The surface that this antibody Fv covered on the BRCT domain of DNA ligase from Francisella tularensis subsp. holarctica was made largely of loops and neighboring helices, with lysines scattered among serines and threonines. All structures here were computed, and every verdict on binding is a prediction drawn from a modelled interface, not a measurement.

The target sequence was: AYNESFTGKTVVITGSFENYGRTELTQLLKSIGAKVTSSVSKKTDMVICGDNAGSKLTKAQELGVEVILEDNLKDLL

The starting design was: VH: QVQLVQSGAEVKKPGSSVKVSCKASGGTFRYLVVHWVRQAPGQGLEWMGEIDPSDGSADYNQRFKGRVTITADESTSTAYMELSSLRSEDTAVYYCARRGDELDFLGFPIWGQGTLVTVSS VL: DIVMTQTPLSLSVTPGQPASISCRSSQSLLDSKGDNNLHWYLQKPGQSPQLLIYEASNRFSGVPDRFSGSGSGTDFTLKISRVEAEDVGVYYCMQNIETPPTFGQGTKLEIK

Structure prediction before any mutation:
Amino acid sequence: AYNESFTGKTVVITGSFENYGRTELTQLLKSIGAKVTSSVSKKTDMVICGDNAGSKLTKAQELGVEVILEDNLKDLL
Amino acid sequence: QVQLVQSGAEVKKPGSSVKVSCKASGGTFRYLVVHWVRQAPGQGLEWMGEIDPSDGSADYNQRFKGRVTITADESTSTAYMELSSLRSEDTAVYYCARRGDELDFLGFPIWGQGTLVTVSS
Amino acid sequence: DIVMTQTPLSLSVTPGQPASISCRSSQSLLDSKGDNNLHWYLQKPGQSPQLLIYEASNRFSGVPDRFSGSGSGTDFTLKISRVEAEDVGVYYCMQNIETPPTFGQGTKLEIK
């Protein structure tokens, strides 16, 4: 099933998540139409951040890329 | 003006490891995600993995996970790819490649010259 | 993983004649910004791949205007309007809309 929040969106995942494994979350996002990449760029639509996010969060902030926290993620799924 | 220069050709025995280097010049290394792509003789191109030098994070093609380690040294602007437990099927030219300097998505505009790794008994 | 399928796998062309290479992807390469994340490379004999066309239709710097790219979504075409001897090599399409990036099988262009 598609999801309007994610279909066609370029998404980066960083940090660790309470409710998902990284592989599990990657597959979930791909199954609902997201394009998951490992590096942040100006083409990135959002960065999904768990705990202990690293320099990818910093890079997202520098580029003005939307950051989604785990608590907010469930509202979009 | 950005260049990628790779280490020289290697001949290896099955079961050993090889570490190929890729030195970048020009541009801002920390924004230049380095990719590794290999090509067996007479075959197509196969992506192996990438490293983001800004945080050292690497991502790997599942087909190589467990045998490939990709690292970067920002102080020397050098990325490394190490392939372990070599088999004869790993005989290939190994390329490094990267994006342009300004975070543009031009695919891979810059490629190293390639490093031939020959695995034979 | 996104599968990239090129046709034909081999071409033999008389100099001065046109050539056309097709690339199909198993998923759409069109991103939310409206760009197709499909790139074309030429690997001349004994050389590293070189970028020809980025984002489906844009010629990279220094690439002659006889090369053109078209298509969107899942179907893409590289055209050479007048093949020259220096165009010999293997042409690859590649997607980088998601990790892992993947390449087509390659199309070998020869002069007959």
């Amino acid at each position: 099933a598609y999801n309007e929040s994610f279909t066609g969106k370029t998404v980066v995942i960083t940090g660790s998540f309470e409710n998902y494994g990284r592989t599990e979350l990657t597959q979930l996002l791909k199954s609902i139409g997201a394009k998951v990449t490992s590096s942040v760029s100006k083409k990135t639509d959002m960065v999904i951040c768990g705990d202990n996010a690293g320099s990818k969060l910093t890079k997202a902030q520098e580029l003005g890329v939307e950051v989604i926290l785990e608590d907010n993620l469930k509202d979009l799924l | 003006q950005v260049q990628l220069v790779q280490s020289g050709a290697e001949v290896k025995k099955p079961g050993s490891s090889v570490k190929v280097s890729c030195k970048a010049s020009g541009g801002t290394f920390r924004y230049l995600v380095v990719h590794w792509v290999r090509q067996a003789p007479g075959q197509g191109l196969e992506w192996m993995g990438e490293i983001d030098p800004s945080d050292g994070s690497a991502d790997y093609n599942q087909r190589f996970k467990g045998r490939v380690t990709i690292t970067a040294d920002e102080s020397t602007s050098t990325a490394y790819m190490e392939l372990s437990s070599l088999r004869s099927e790993d005989t290939a030219v190994y390329y490094c490649a990267r994006r342009g300097d300004e975070l543009d998505f031009l695919g891979f505009p810059i490629w190293g010259q390639g490093t031939l790794v020959t695995v034979s008994s | 993983d996104i599968v990239m399928t090129q046709t034909p796998l081999s071409l033999s062309v008389t100099p001065g004649q046109p050539a056309s290479i097709s690339c199909r992807s198993s998923q759409s390469l069109l991103d939310s910004k409206g760009d197709n994340n499909l790139h074309w490379y030429l690997q001349k004999p004994g050389q590293s791949p070189q970028l020809l066309i980025y984002e489906a239709s844009n010629r990279f710097s220094g690439v002659p205007d006889r090369f053109s790219g078209s298509g969107s979504g899942t179907d893409f075409t590289l055209k050479i309007s007048r093949v020259e001897a220096e165009d010999v090599g293997v042409y690859y399409c590649m997607q980088n809309i998601e990790t892992p990036p993947t390449f087509g099988q390659g199309t070998k262009l020869e002069i007959k």

Numbering is sequential along each chain, and numbered residues without a heavy-chain or light-chain label belong to the target. At the start, light-chain Asp31, Asp35 and Glu55 formed salt bridges with the target's Lys43, while light-chain Lys33 paired with Asp45. CDR-L3 lay along Lys35 and Val36, and CDR-H2 made hydrogen bonds to Ser38, Ser39 and Ser55. Each candidate was built on, and compared with, the best design so far, called the reference.

Predicted binding after heavy-chain Y31E + light-chain T99I was better than that of the starting design, and this candidate became the reference. In CDR-L3, the isoleucine kept the threonine's backbone hydrogen bonds to Lys30 and Val36 and added packing against Val36 and Thr37, whose methyl groups suit a nonpolar partner. In CDR-H1, the tyrosine had made no lasting contact, and the glutamate only grazed Lys59. Elsewhere, heavy-chain Asp59 gained a salt bridge with Arg22, and heavy-chain Leu106 settled against Lys43. This comparison could not divide the credit between the mutations.

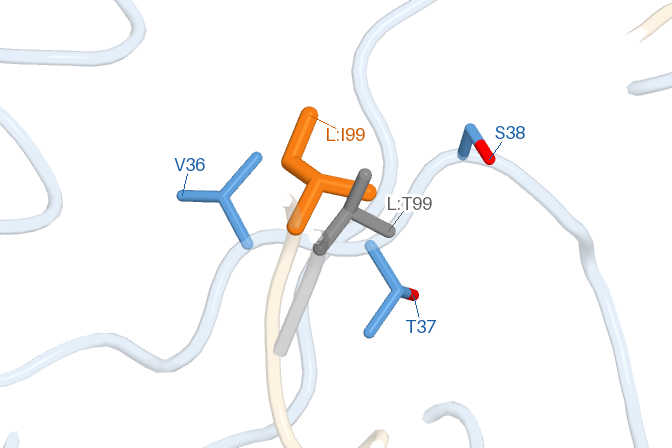
Light-chain T99I is shown with the old side chain in gray, the new one in orange, and target Val36, Thr37 and Ser38 in blue. Dashes in these pictures mark polar contacts in a single prediction; a bond that most other predictions lack is treated as absent in the text.

After heavy-chain D55Y, the binder was predicted to hold the target far more loosely than the reference did, and the mutation was dropped. The aspartate in CDR-H2 had only brushed Ser55 and Lys56. The tyrosine variant could not be placed reliably, so its contacts are unknown; a bulky, uncharged ring may have been a poor fit beside that lysine.

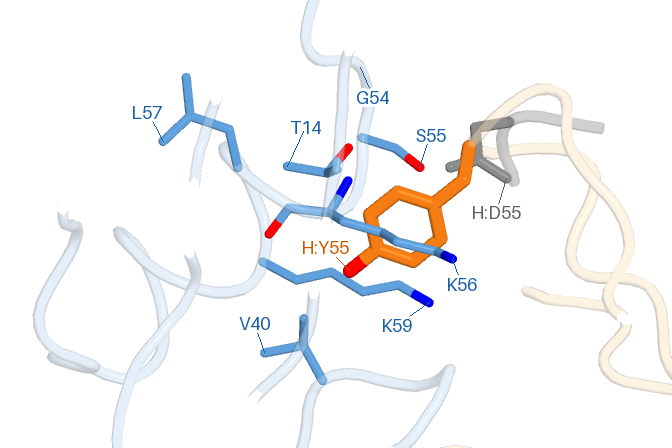
Heavy-chain D55Y is laid onto the reference pose, near target Gly54, Ser55 and Lys56.

Incorporating heavy-chain L106D left predicted affinity about the same, so the reference stood. The CDR-H3 leucine had rested against Lys43, whereas the aspartate found no steady partner, and light-chain Asn37 gained a hydrogen bond to that lysine. Either the leucine's contact mattered little or the new bond made up for it.

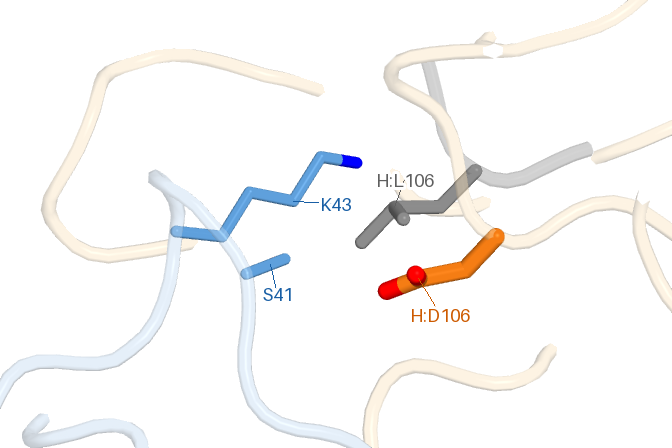
Heavy-chain L106D is shown with target Ser41 and Lys43.

Modelled binding after heavy-chain D55N + light-chain I97V was on par with that of the reference, and neither mutation was kept. The asparagine went beyond the aspartate's faint contacts, forming hydrogen bonds with Thr14 and the backbone of Asn52 and Ala53, while heavy-chain Ser54 engaged target Gly54 and Ser55. The shorter valine, however, gave up the isoleucine's packing against Lys35. A gain and a loss may have cancelled, or both mutations may have been nearly neutral.

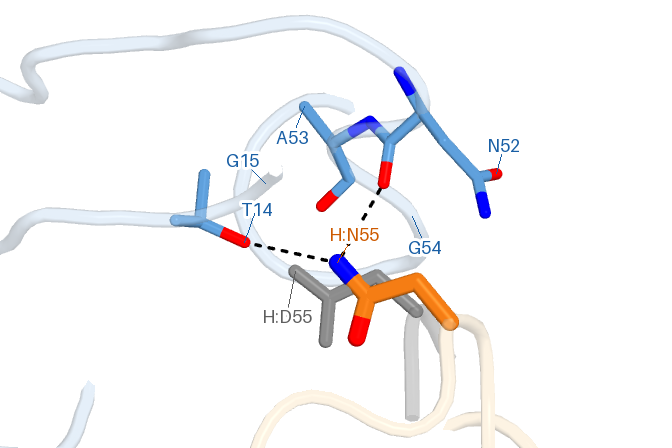
Heavy-chain D55N is shown near target Thr14, Asn52 and Ala53, with the old binder laid onto the new pose.

With heavy-chain D55G, the binder was expected to grip the target more loosely than the reference, which was retained. Glycine merely skimmed Gly54, where aspartate had lain near Ser55 and Lys56. New hydrogen bonds from heavy-chain Asp52 to Ser55 and from heavy-chain Gln62 to Thr23 did not compensate. Losing a negative charge near Lys56, or making the loop more flexible, could explain the cost.

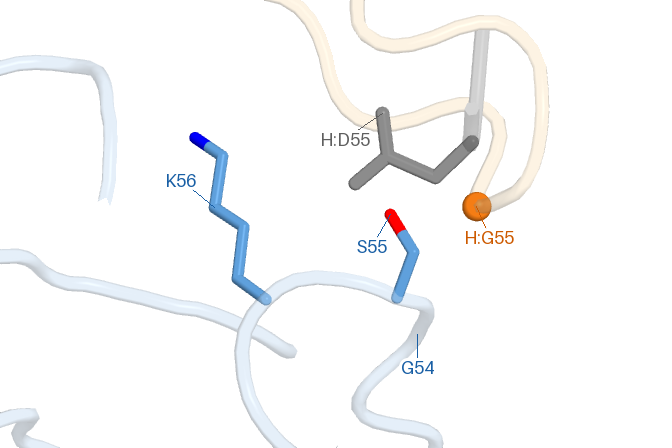
Heavy-chain D55G is shown with target Gly54, Ser55 and Lys56.

Introducing heavy-chain D52E boosted predicted affinity, and the mutation was carried forward. The CDR-H2 aspartate had just reached Lys56; the glutamate came within marginal reach of Ser39, Ser55, Lys56 and Lys59. No firm new contact accounted for the gain, although an extra methylene may have placed the charge better among the lysines.

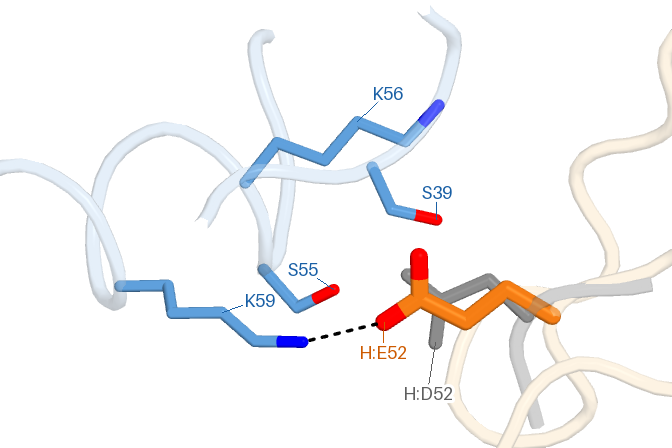
Heavy-chain D52E is shown with target Ser39, Ser55, Lys56 and Lys59.

Computed binding after heavy-chain E50S was better than that of the reference, which this candidate replaced. The glutamate's hydrogen bond to Ser38 disappeared, and the serine hardly reached that residue. Its neighbors, however, found partners: heavy-chain Glu52 and Asp55 formed salt bridges with target Lys56, and heavy-chain Asp59 exchanged packing against Ser38 for a hydrogen bond. Removing a long, charged side chain probably let the other acids of CDR-H2 settle more favorably, a benefit that can outweigh a direct bond.

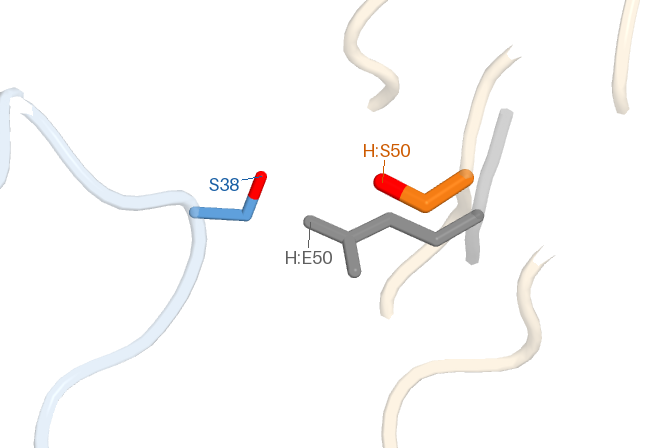
Heavy-chain E50S is shown with target Ser38.

After light-chain I99T, the modelled hold on the target was far looser than that of the reference, so isoleucine stayed. Threonine preserved the backbone bonds to Lys30 and Val36 and even added a hydrogen bond to the backbone of Ser38, but it lost the packing against Thr26, Val36 and Thr37. The heavy-chain salt bridges to Lys56 and Arg22 also vanished. This reversion isolated the isoleucine's value and suggested that its nonpolar contact helped to seat both chains.

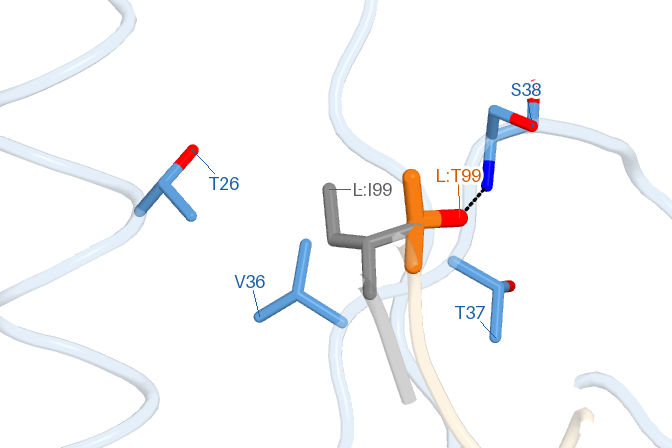
Light-chain I99T is shown with target Thr26, Val36, Thr37 and Ser38.

Incorporating light-chain I97Y sharply reduced predicted affinity, and the candidate was set aside. Tyrosine lay against Lys35, as isoleucine had, but light-chain Ile99 lost its contact with Thr26, while CDR-H2 picked up contacts with Thr14 and Arg22. The larger ring may have disturbed the fit of CDR-L3, though these changes hardly explained so large a loss.

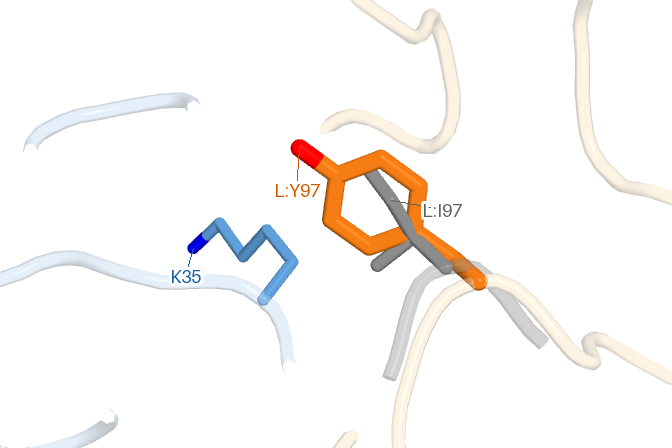
Light-chain I97Y is shown with target Lys35.

Predicted binding after light-chain E98Y was far worse than that of the reference, and glutamate was retained. It had formed a salt bridge with Lys30 while lying against Lys35, a natural setting for an acid. The tyrosine variant gave no trustworthy pose, so blaming the lost charge pairing remains an inference.

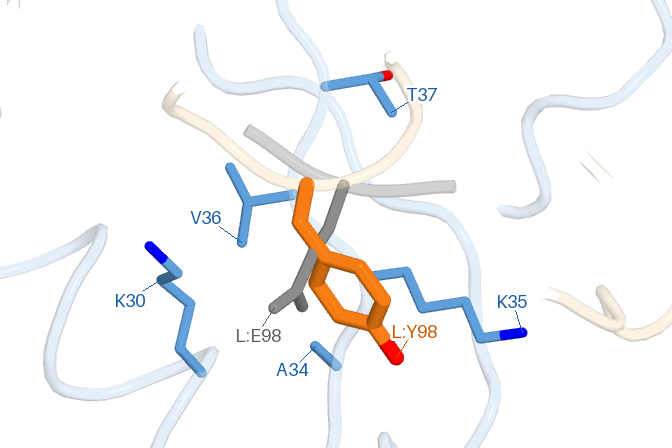
Light-chain E98Y is shown with target Lys30, Lys35 and their neighbors.

With light-chain K33W, the binder was predicted to cling far less tightly than the reference, and the mutation was discarded. The CDR-L1 lysine had lain alongside Lys43 and formed a salt bridge with Asp45. Tryptophan still leaned on Lys43 and bonded to its backbone, but offered Asp45 no opposite charge. That loss, along with the broken bridge from heavy-chain Asp55 to Lys56, apparently outweighed new heavy-chain contacts with Thr14, Ser38 and Ser55.

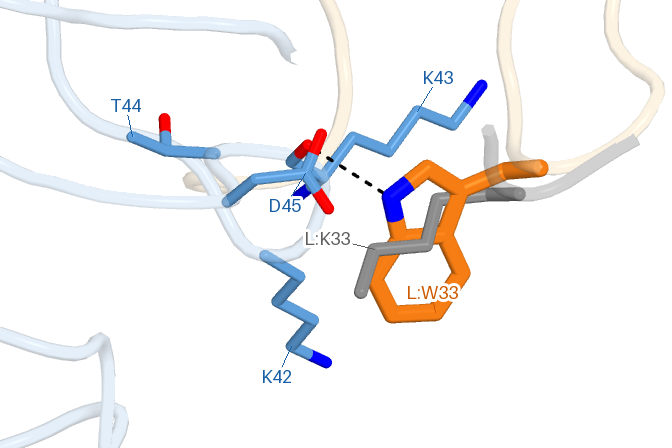
Light-chain K33W is shown with target Lys42, Lys43, Thr44 and Asp45.

Introducing light-chain I99K greatly reduced computed affinity, leaving the reference unchanged. Isoleucine had nestled against Thr26, Val36 and Thr37, whereas no dependable arrangement emerged for the lysine variant. A positive charge presumably suited neither that patch nor nearby Lys30. Like threonine, lysine appeared unable to stand in for a substantial, wholly nonpolar side chain.

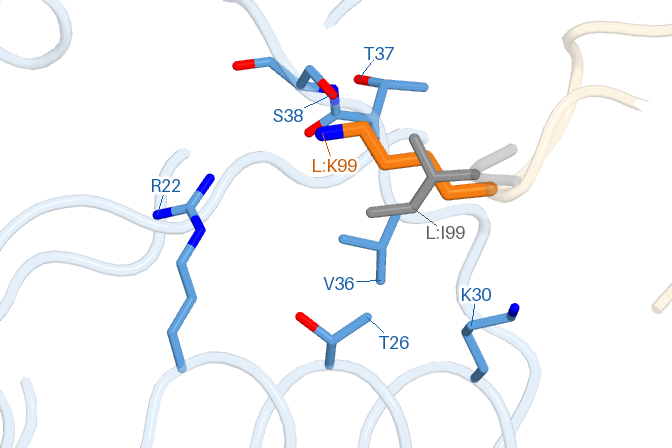
Light-chain I99K is laid onto the reference pose, near target Thr26, Lys30, Val36 and Thr37.

Modelled binding after light-chain I97Q was far worse than that of the reference, and the mutation was not kept. Glutamine rested against Lys35 just as isoleucine had, so the contacts did not explain the result. Since tyrosine had also fared badly, while valine had been tolerated in a paired mutation, the position may prefer a branched aliphatic side chain.

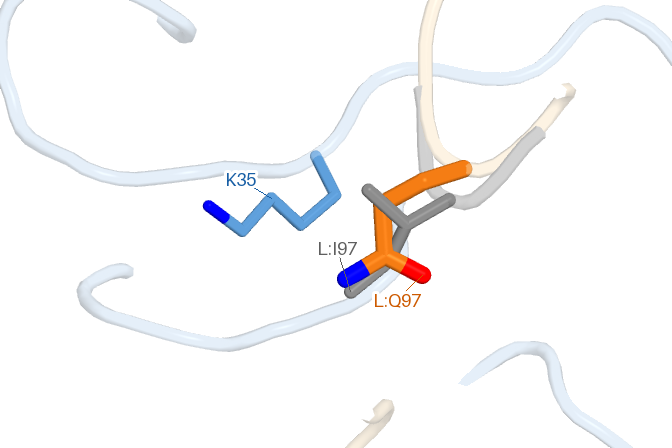
Light-chain I97Q is shown with target Lys35.

After heavy-chain S57I, the binder was expected to hold the target more tightly than the reference did, and this candidate took its place. The CDR-H2 serine's hydrogen bond to Lys56 gave way to isoleucine packing against Arg22. An arginine offers nonpolar surface along its stem, and Lys56 still had acidic partners, so the exchange plausibly added burial at little cost.

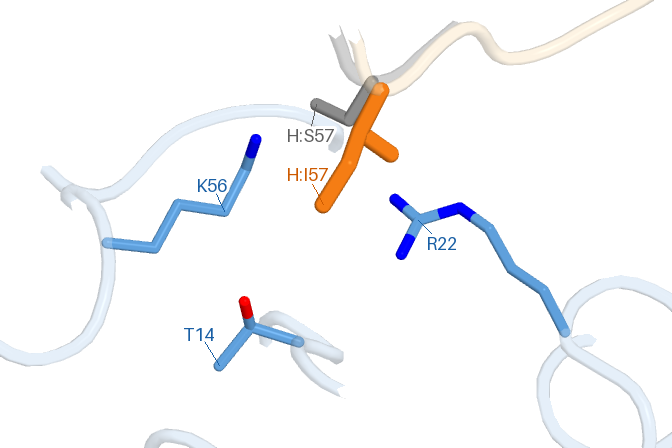
Heavy-chain S57I is shown with target Thr14, Arg22 and Lys56.

Incorporating light-chain P100E steeply reduced predicted affinity, and proline was kept. This CDR-L3 residue had only grazed Lys30, and the glutamate variant could not be positioned with confidence, so no contacts explained the loss. An acid near a lysine might seem attractive, but the rigid proline may have been shaping the loop that presented light-chain Ile97, Glu98 and Ile99.

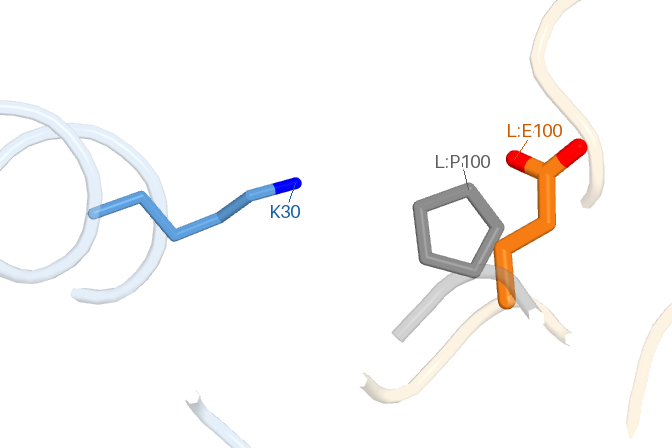
Light-chain P100E is shown with target Lys30.

Computed binding after heavy-chain D55N on its own was worse than that of the reference, so aspartate remained. The salt bridge to Lys56 was replaced by a hydrogen bond to the backbone of Asn52 and contact with Gly54. The pose shifted, bringing heavy-chain Glu31 against Ser55 and breaking the bond between heavy-chain Asp59 and target Ser38. In the earlier paired candidate, asparagine had replaced an aspartate that had not yet formed this salt bridge, which may be why no cost appeared then.

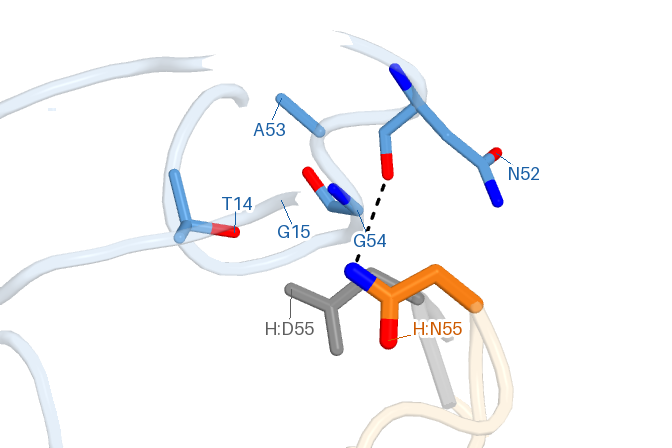
Heavy-chain D55N is shown near target Asn52, Ala53 and Gly54, with the old binder laid onto the new pose.

The best design overall carried heavy-chain Y31E + E50S + D52E + S57I and light-chain T99I. It was predicted to bind far better than the starting design, and its interface was modelled with confidence.

Its sequence was: VH: QVQLVQSGAEVKKPGSSVKVSCKASGGTFRELVVHWVRQAPGQGLEWMGSIEPSDGIADYNQRFKGRVTITADESTSTAYMELSSLRSEDTAVYYCARRGDELDFLGFPIWGQGTLVTVSS VL: DIVMTQTPLSLSVTPGQPASISCRSSQSLLDSKGDNNLHWYLQKPGQSPQLLIYEASNRFSGVPDRFSGSGSGTDFTLKISRVEAEDVGVYYCMQNIEIPPTFGQGTKLEIK

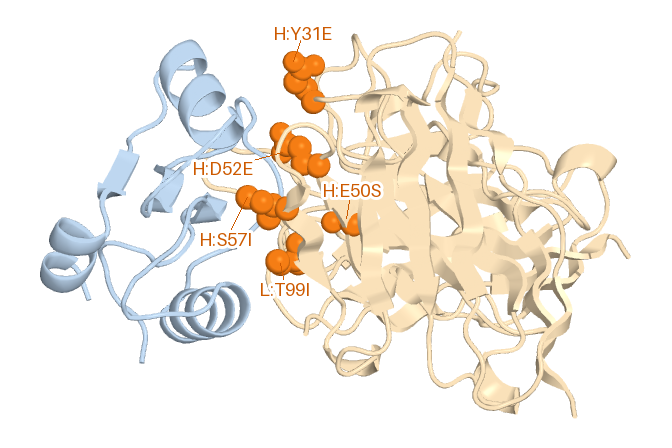
The final complex is shown with the target in pale blue, the binder in pale orange, and the side chains that differ from the start as orange spheres.

On this target, the predictions favored matched charges around a few aliphatic contacts. In the light chain, that meant isoleucine at position 99 against target Thr26, Val36 and Thr37, a branched aliphatic residue at 97 along Lys35, glutamate at 98 facing Lys30, and proline at 100. Light-chain Lys33 paired with target Asp45, while the light-chain acids at 31, 35 and 55 surrounded Lys43, although those three were never varied. In the heavy chain, the predictions favored glutamate at 52 and aspartate at 55 facing Lys56, a small serine at 50, and isoleucine at 57 against Arg22, which also paired with heavy-chain Asp59. They disfavored exchanging charged residues for aromatic rings, removing the charge at heavy-chain position 55, and putting polar or bulky side chains in place of the isoleucines and proline tested in CDR-L3. New hydrogen bonds often failed to repay the loss of a salt bridge or a well-fitted nonpolar contact.